Refining a helical minibinder against a DUF2513 protein

The target is a DUF2513 domain-containing protein from Bacillota. The site lies toward its C-terminal end, where two helical stretches and the loop between them present hydrophobic side chains bordered by charged and polar ones.

Target sequence: MKLNQDCVRDALLAIEDIGTINNRLSLSDLLNTDFCKKYDINNLGYTVSKLLEAGFINASTINSLGGKGFIIRSITWDGHQFLDNIRDKDIWDKTKSIISKVSSVSLPILSDVAKNVLLQKLGLD

The binder is a helical miniprotein of 66 residues that meets the site with its second and third helices.

Starting sequence: MDLAEIRRLAREQRNPRLRRFERKLLRSLEREREEAEKTGNEEELEELREAERIIAGVFRRKIANQ

In silico complex, binder last:
């Protein structure tokens, strides 16, 4: 299953939007947001698992009769920095354009590209 | 010039996963640049120069942090 870059950004935006300091958010909670309702649960689950693996969110995995789930608590400091870099539509569009040249990109690499796009736009590269 | 730097940096990468990614990206950039040059697409060439600059920055940071 390939990582959907828009789903990454939308999942973080959803967690930020509906989250509080003591979150216990599920995939269903994210799917109910305007950000994430367009994604199927398998792609969203994959996205959340990669965000957790990359250290961009704090979450616990749960195994149930319905399959693997999550208890999402917060966005990490690294996750917030990444989200802030990609929040701007022009930055995000340029980042996607660059990474579209390869079929699969890890979240740490996506984050590095986004940071360098921002630095270039600010003249700090 | 940025593409040449990207090529050198990809050769210096010691992390196998990063090395594979960097080589794939390099090949894609080389193909797109060749096509844009062949068709005379000046807008695409300008976009590629910008992308190459950004990608060179990414590769330099990865080497510097090893």

All structures and outcomes here are computed, and none has been checked by experiment. Each mutant is built on the current lead, initially the starting design, and compared with it. Edited positions always belong to the binder.

Mutant 1. The edit is G57E, at a glycine in helix 3 that only grazes the target's N116. Predicted affinity is lower, and the starting design remains the current lead. The complex cannot be modelled with confidence, so there are no new contacts to read. Perhaps a long acidic side chain is hard to accommodate at this edge of the interface.

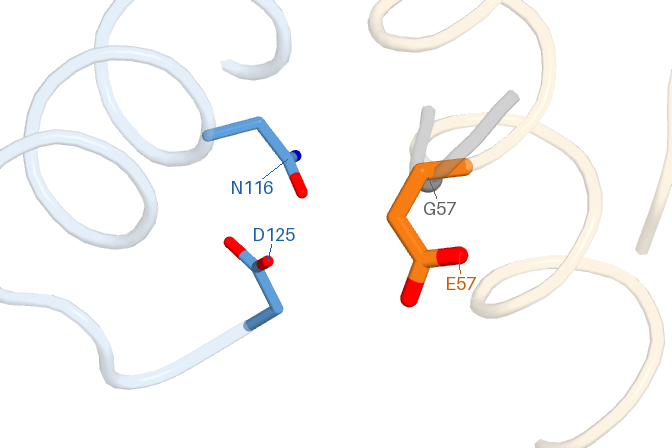
G57E beside the target's N116 and D125, with the old side chain in gray, the new one in orange and target residues in blue. Here and below, any dashes link polar atoms that lie close in one sampled model; the discussion ignores those that don't recur across predictions.

Mutant 2. E32Y and E50R replace glutamates that pack against target lysines and form salt bridges with them, E32 with K101 and E50 with K94. Predicted affinity is much lower, and no reliable pose emerges. Both ion pairs are forfeited, and the arginine would bring positive charge up to K94. That is a plausible cause, though the two edits cannot be judged separately.

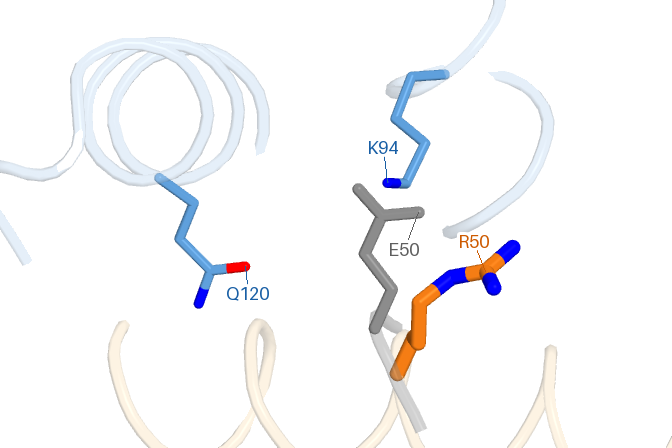
E50R with the target's K94 and Q120.

Mutant 3. F21E puts a carboxylate in helix 2, in place of a phenylalanine that rests on the target's V102 and I109. Predicted affinity is higher, and this becomes the current lead. E21 hydrogen bonds to both the backbone and the side chain of the target's S106 while still packing on I109. The likely gain is that the loop's polar groups now have a partner, with the aliphatic part of the glutamate preserving some hydrophobic contact. The neighbors adjust too: the binder's S28 and L29 shift from K101 onto V102, and its E44 takes over a salt bridge to K101 from E32.

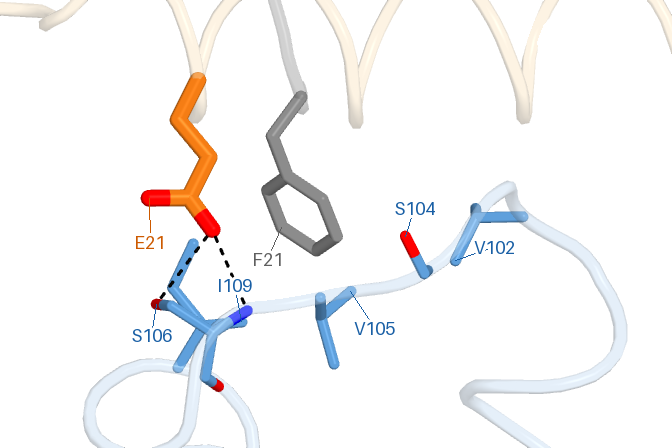
F21E with the target's V102, S104, V105, S106 and I109.

Mutant 4. S28M changes a serine lying against the target's V102, and E47W changes a glutamate salt-bridged to its K101. The pair gives lower predicted affinity and is set aside. M28 stays on V102, while W47 packs on the target's I98 and K101 and hydrogen bonds to the backbone of S97. However, the ion pair is gone, and the binder's L29, L48 and V58 lose their packing on V102, K101 and V113 respectively. The bulkier residues seem to make their own contacts at the expense of the surrounding fit.

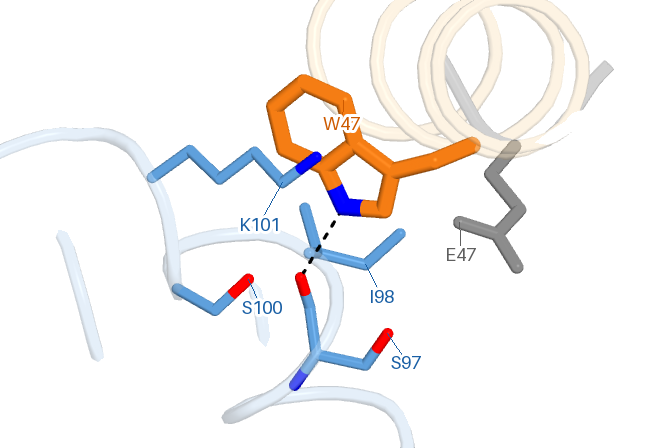
E47W with the target's S97, I98, S100 and K101.

Mutant 5. L48A, G57Y and V58F all fall in helix 3. L48 packs on the target's K101, G57 sits just within reach of N116, and V58 lies against D112, V113 and N116. Predicted affinity is far lower, with no dependable placement of the binder. Adjacent aromatic rings may be too much for the space against the target helix, although trimming L48 could also contribute.

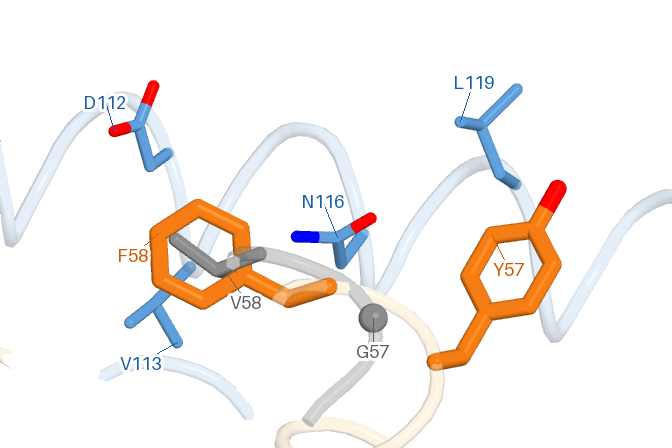
V58F and G57Y with the target's D112, V113, N116 and L119.

Mutant 6. S28T adds a methyl group to the serine that touches the target's V102, while E44I and E47K replace the glutamates paired with its K101. Again the predicted affinity is much lower and the pose uncertain. I suspect the electrostatics, since K101 loses its acidic partners and is offered another lysine, but the threonine's share is unknown.

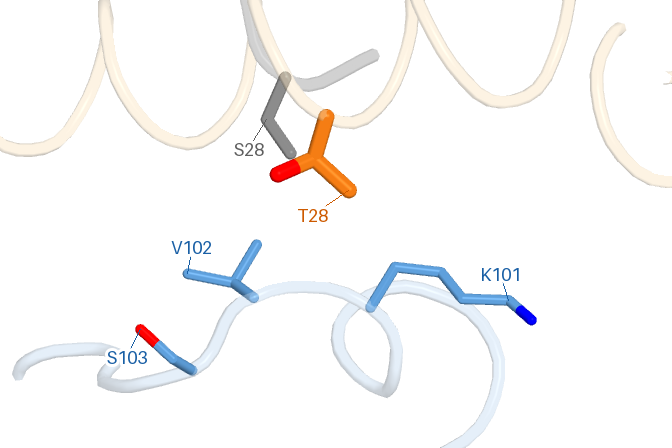
S28T with the target's K101, V102 and S103.

Mutant 7. This one combines L25M, E50Y and V58A. On the target, L25 touches V102, E50 packs and pairs with K94, and V58 contacts D112, V113 and N116. Predicted affinity comes out lower, so the current lead stands. M25 spans V102 and I109, Y50 lies across K94, I98 and Q120 with a hydrogen bond to Q120, and A58 touches only D112. Meanwhile the K94 salt bridge disappears, and the binder's E21 loses both its bond to the S106 backbone and its packing on I109. These losses may outweigh the added contacts, but no single edit can be blamed.

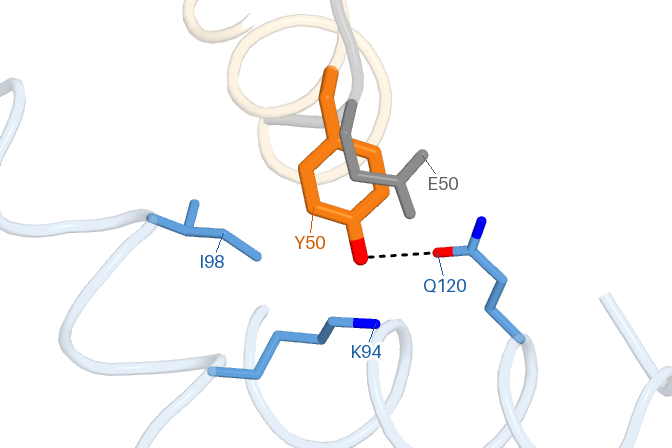
E50Y with the target's K94, I98 and Q120.

Mutant 8. E47D shortens by a methylene one of the acids salt-bridged to the target's K101. Predicted affinity is essentially unchanged, and the current lead keeps E47. The aspartate maintains the salt bridge and packs on the lysine, and the binder's S28 picks up a hydrogen bond to the backbone of the target's S103. Charge appears to matter more than reach here, as one might expect with a flexible lysine as the partner.

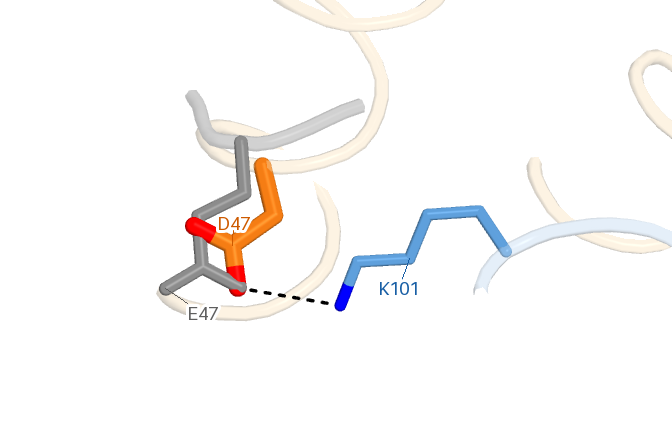
E47D with the target's K101.

Mutant 9. V58A is now made alone, trimming the valine that sits against the target's D112, V113 and N116. The result is higher predicted affinity, and the edit is carried forward. Alanine touches the same residues, and in helix 2 the binder's E22 and L25 come onto the target's I109, though some packing by S28, E50 and I54 is lost. A smaller side chain probably lets the helices settle more comfortably, and alanine is also the better helix former. The decline in mutant 7 therefore likely came from the other edits or from the combination. One side effect is that E22 now lies near the like-charged D112 of the target.

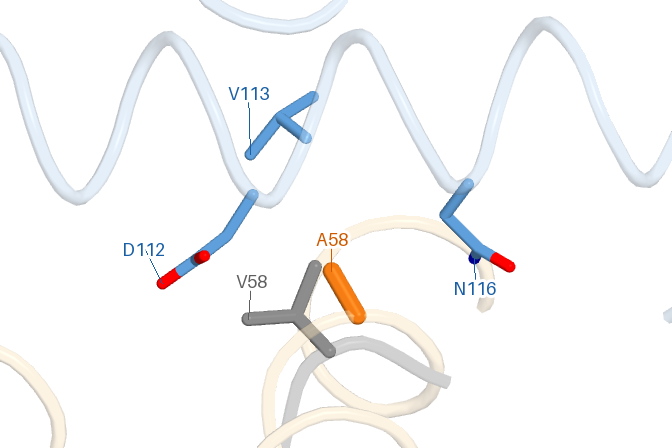
V58A with the target's D112, V113 and N116.

Mutant 10. I63K changes an isoleucine near the end of helix 3 that has no consistent contact with the target. Predicted affinity is lower, and I63 stays. The lysine makes no consistent contact either. Elsewhere, the binder's A58 loses the target's V113, while L18 gains I109 and E21 gains packing on S106. These shifts do not really explain the result, which may reflect an effect within the binder itself.

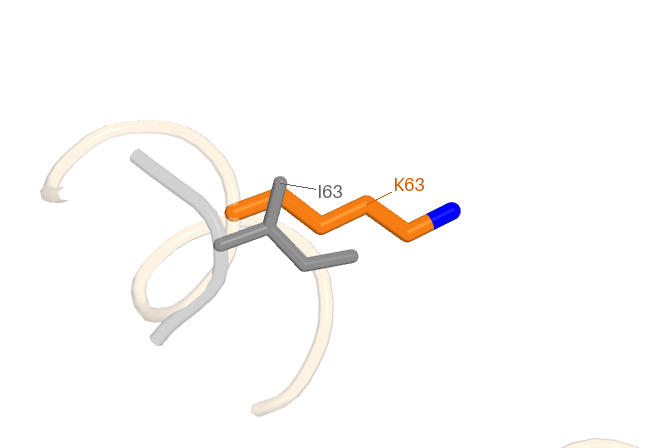
I63K, with no target residue near enough to be drawn.

Mutant 11. E21Y, E22I and E32D alter three glutamates of helix 2. E21 hydrogen bonds to the target's S106 and packs on I109, E22 touches I109 close to D112, and E32 only brushes K101. Predicted affinity is sharply lower, and the binder finds no convincing pose. Given mutant 3, putting an aromatic ring back at position 21 is the natural suspect, although the other edits may add to the damage.

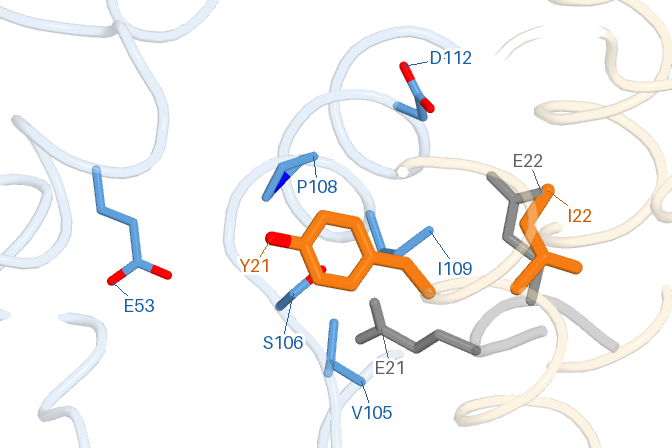
E21Y and E22I with the target's E53, V105, S106, P108, I109 and D112.

Mutant 12. F59Y adds a hydroxyl to a helix 3 phenylalanine that packs on the target's I109. This small edit leaves predicted affinity far lower, without a trustworthy model of the complex. The ring presumably occupies a snug, nonpolar space, where a hydroxyl would either clash or be buried without a hydrogen-bonding partner.

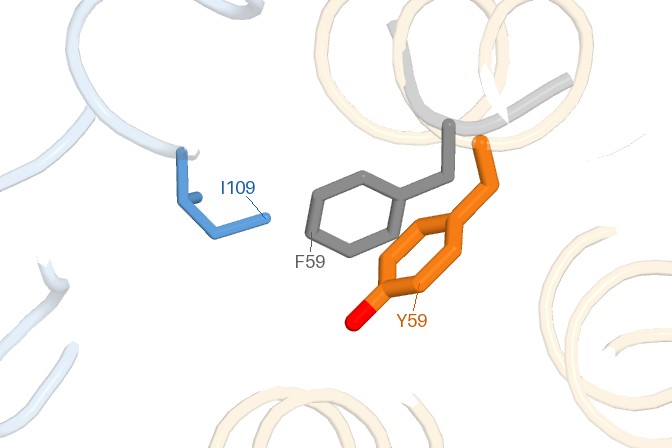
F59Y with the target's I109.

Mutant 13. I54H and G57T lie a turn apart in helix 3. I54 packs on the target's I98 and Q120 and makes a backbone hydrogen bond to N116, which G57 scarcely touches. Predicted affinity is much lower. Yet the model looks well connected: H54 keeps the backbone bond, packs on I98, N116 and V117, and hydrogen bonds to Q120, while T57 packs on N116. The contacts alone do not account for the drop. Burying a polar imidazole against hydrophobic residues may be costly, and all the replacements for G57 so far have come in mutants that fared worse.

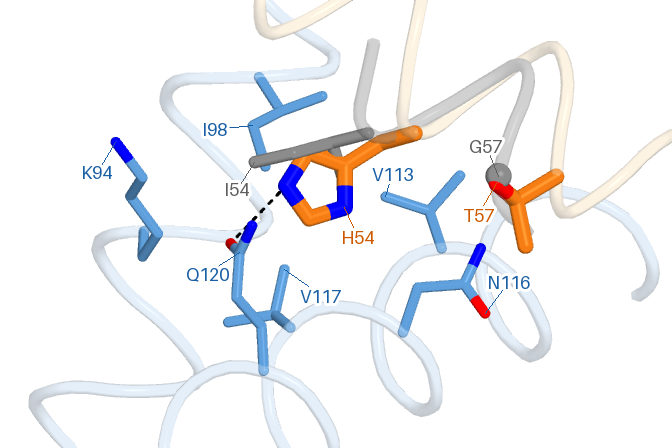
I54H and G57T with the target's K94, I98, V113, N116, V117 and Q120.

Mutant 14. L25I swaps in an isomer for the leucine that lies on the target's V102, V105 and I109. Predicted affinity stays about level, and the current lead retains L25. The isoleucine holds V105 and I109 and gives up V102, which the binder's S28 now touches, while E22 moves away from I109 and D112. This hydrophobic patch seems to accept either aliphatic shape.

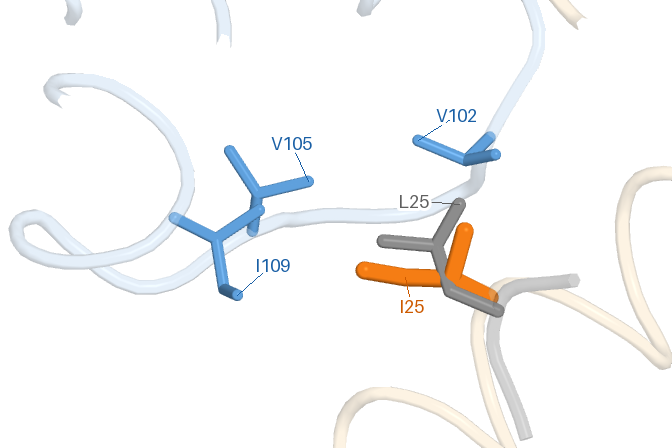
L25I with the target's V102, V105 and I109.

Mutant 15. E21S shortens the glutamate that bonds to the target's S106 and packs on I109, and A58H enlarges the alanine facing D112, V113 and N116. Together they give much lower predicted affinity. The pose shifts, with S21 making no lasting contact and H58 lying on P108, I109 and D112, hydrogen bonded to the last. The binder's R61 gains a salt bridge to D112, but E22 and L25 come off I109. Serine is probably too short to hold the loop, and histidine too large for the earlier fit, so either could drive the movement.

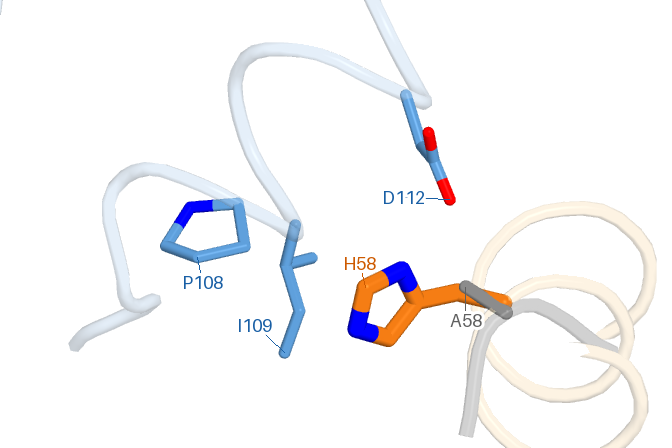
A58H with the target's P108, I109 and D112, the old binder laid onto the new pose.

Mutant 16. E22Q and E32N turn two acids into amides. E22 packs on the target's I109 near the negative charge of D112, and E32 has only a glancing contact with K101. Predicted affinity is higher, making this double mutant the current lead. Q22 hardly touches I109, and N32 hydrogen bonds to the backbone of K101. The binder's L18 packs on I109, and S28 both packs on V102 and bonds to the S103 backbone, though E21 loses its bond to the S106 backbone and R61 its bond to N116. Relief of charge repulsion and a better grip on the loop are both reasonable explanations, and this mutant does not separate them.

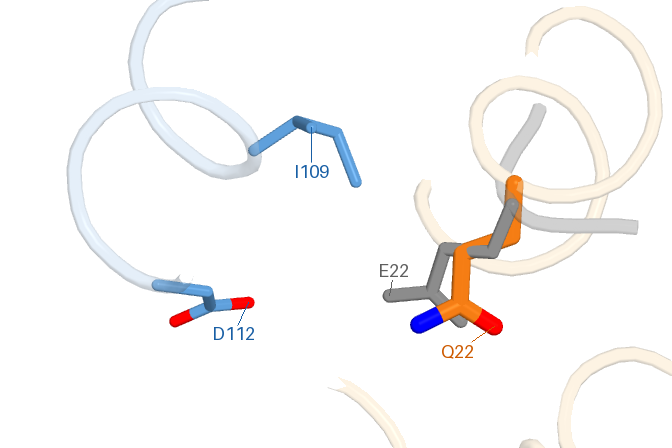
E22Q with the target's I109 and D112.

Mutant 17. The edits are R17E, L29D and E44W. R17 forms a salt bridge with the target's E53, outside the main site, while L29 packs on V102 and E44 pairs with K101. Predicted affinity is far lower, and the binding mode is no longer well defined. Each edit has a possible cost: an acid facing an acid, a carboxylate against a valine, and a lost partner for the lysine.

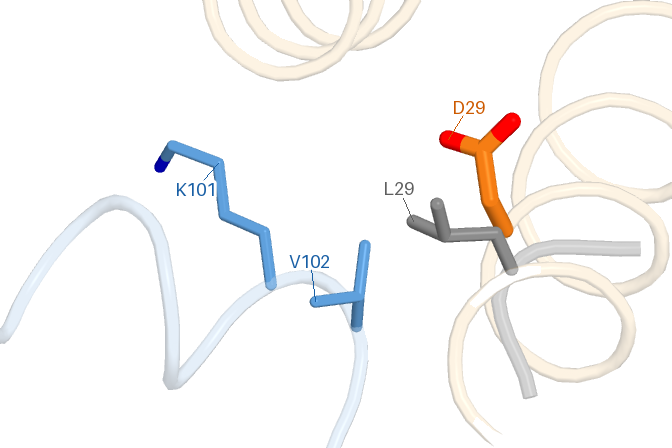
L29D with the target's K101 and V102.

Mutant 18. K24R, I54V and K62R each stay within their chemical class. K24 just reaches the target's S104, I54 packs on I98 and makes its backbone bond to N116, and K62 is salt-bridged to D112. The trio yields higher predicted affinity, and all three edits pass into the current lead. R24 hydrogen bonds to S103 and the backbone of S104, V54 preserves the contacts of the isoleucine, and R62 adds packing on D112 to the salt bridge. The binder's E21 also recovers its bond to the S106 backbone, and L25 regains V105. Arginine's ability to donate several hydrogen bonds would suit the loop, but the gain belongs to the set as a whole.

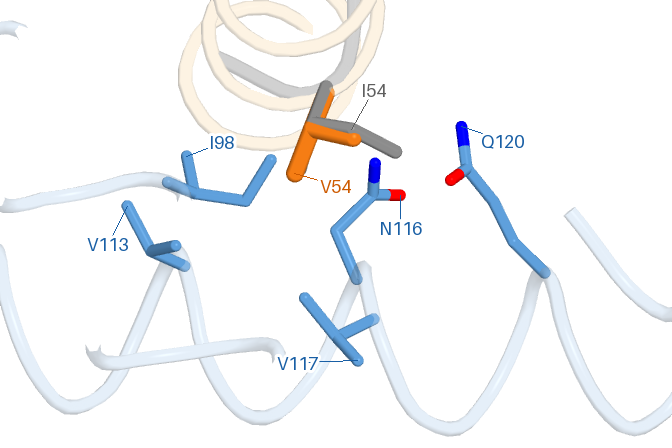
I54V with the target's I98, V113, N116, V117 and Q120.

Mutant 19. R24M replaces the arginine bonded to the target's S103 and S104, and L25K replaces the leucine on V102 and V105. Predicted affinity is much lower, and neither edit is kept. M24 has no persistent contact. K25 still packs on both valines and hydrogen bonds to the backbone of V102 and S104, but the binder's L18 leaves I109 and S28 loses its bond to S103. The lysine's new bonds apparently cannot make up for losing the arginine's and placing a charge on a hydrophobic patch.

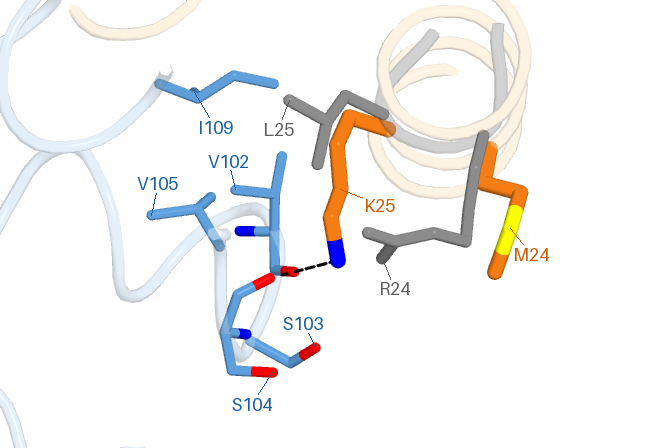
L25K and R24M with the target's V102, S103, S104, V105 and I109.

The best design overall is mutant 18, which carries F21E, E22Q, K24R, E32N, I54V, V58A and K62R. Its predicted affinity is far higher than that of the starting design, and its interface is modelled with confidence.

Final sequence: MDLAEIRRLAREQRNPRLRREQRRLLRSLERNREEAEKTGNEEELEELREAERVIAGAFRRRIANQ

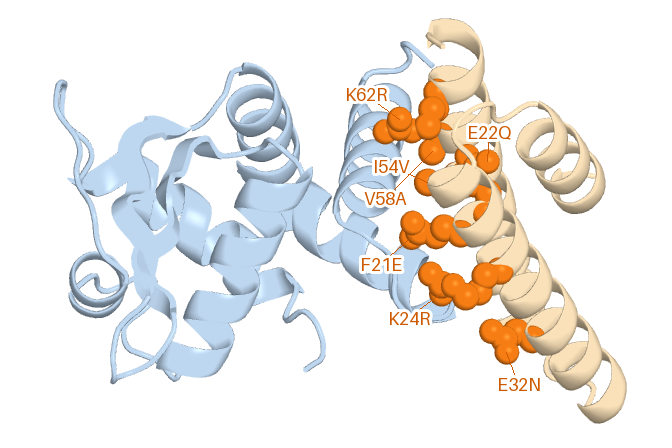
The whole final complex, with the target in pale blue, the binder in pale orange and the side chains that differ from the start as orange spheres.

The predictions favor a compact hydrophobic center on this target. The binder's L25 and L29 cover the target's V102, with L25 also reaching V105 and isoleucine serving about as well there. A51, V54 and I55 meet the target's I98, and L18 and an unsubstituted F59 meet its I109. Where helix 3 crosses the target's D112 to N116, small residues are preferred: alanine at 58 and glycine at 57.

Around that center, the models favor polar side chains with specific partners. The target's loop from K101 to S106 is held by the binder's E21, R24, S28 and N32, with glutamate at 21 the best supported by an isolated edit. Acids at binder positions 44 and 47 pair with the target's K101, and one at 50 pairs with K94. The target's D112 is matched by a basic residue at 62 and a neutral one at 22, while the binder's R61 bonds to N116.

The predictions argue most clearly against a hydroxyl on F59, glutamate at 57 and lysine at 63, the last for reasons that remain unclear. With less certainty, because the edits came in groups, they also disfavor bulk at 58, histidine at 54, charges at 25 and 29, and removal of the acids facing the target's lysines.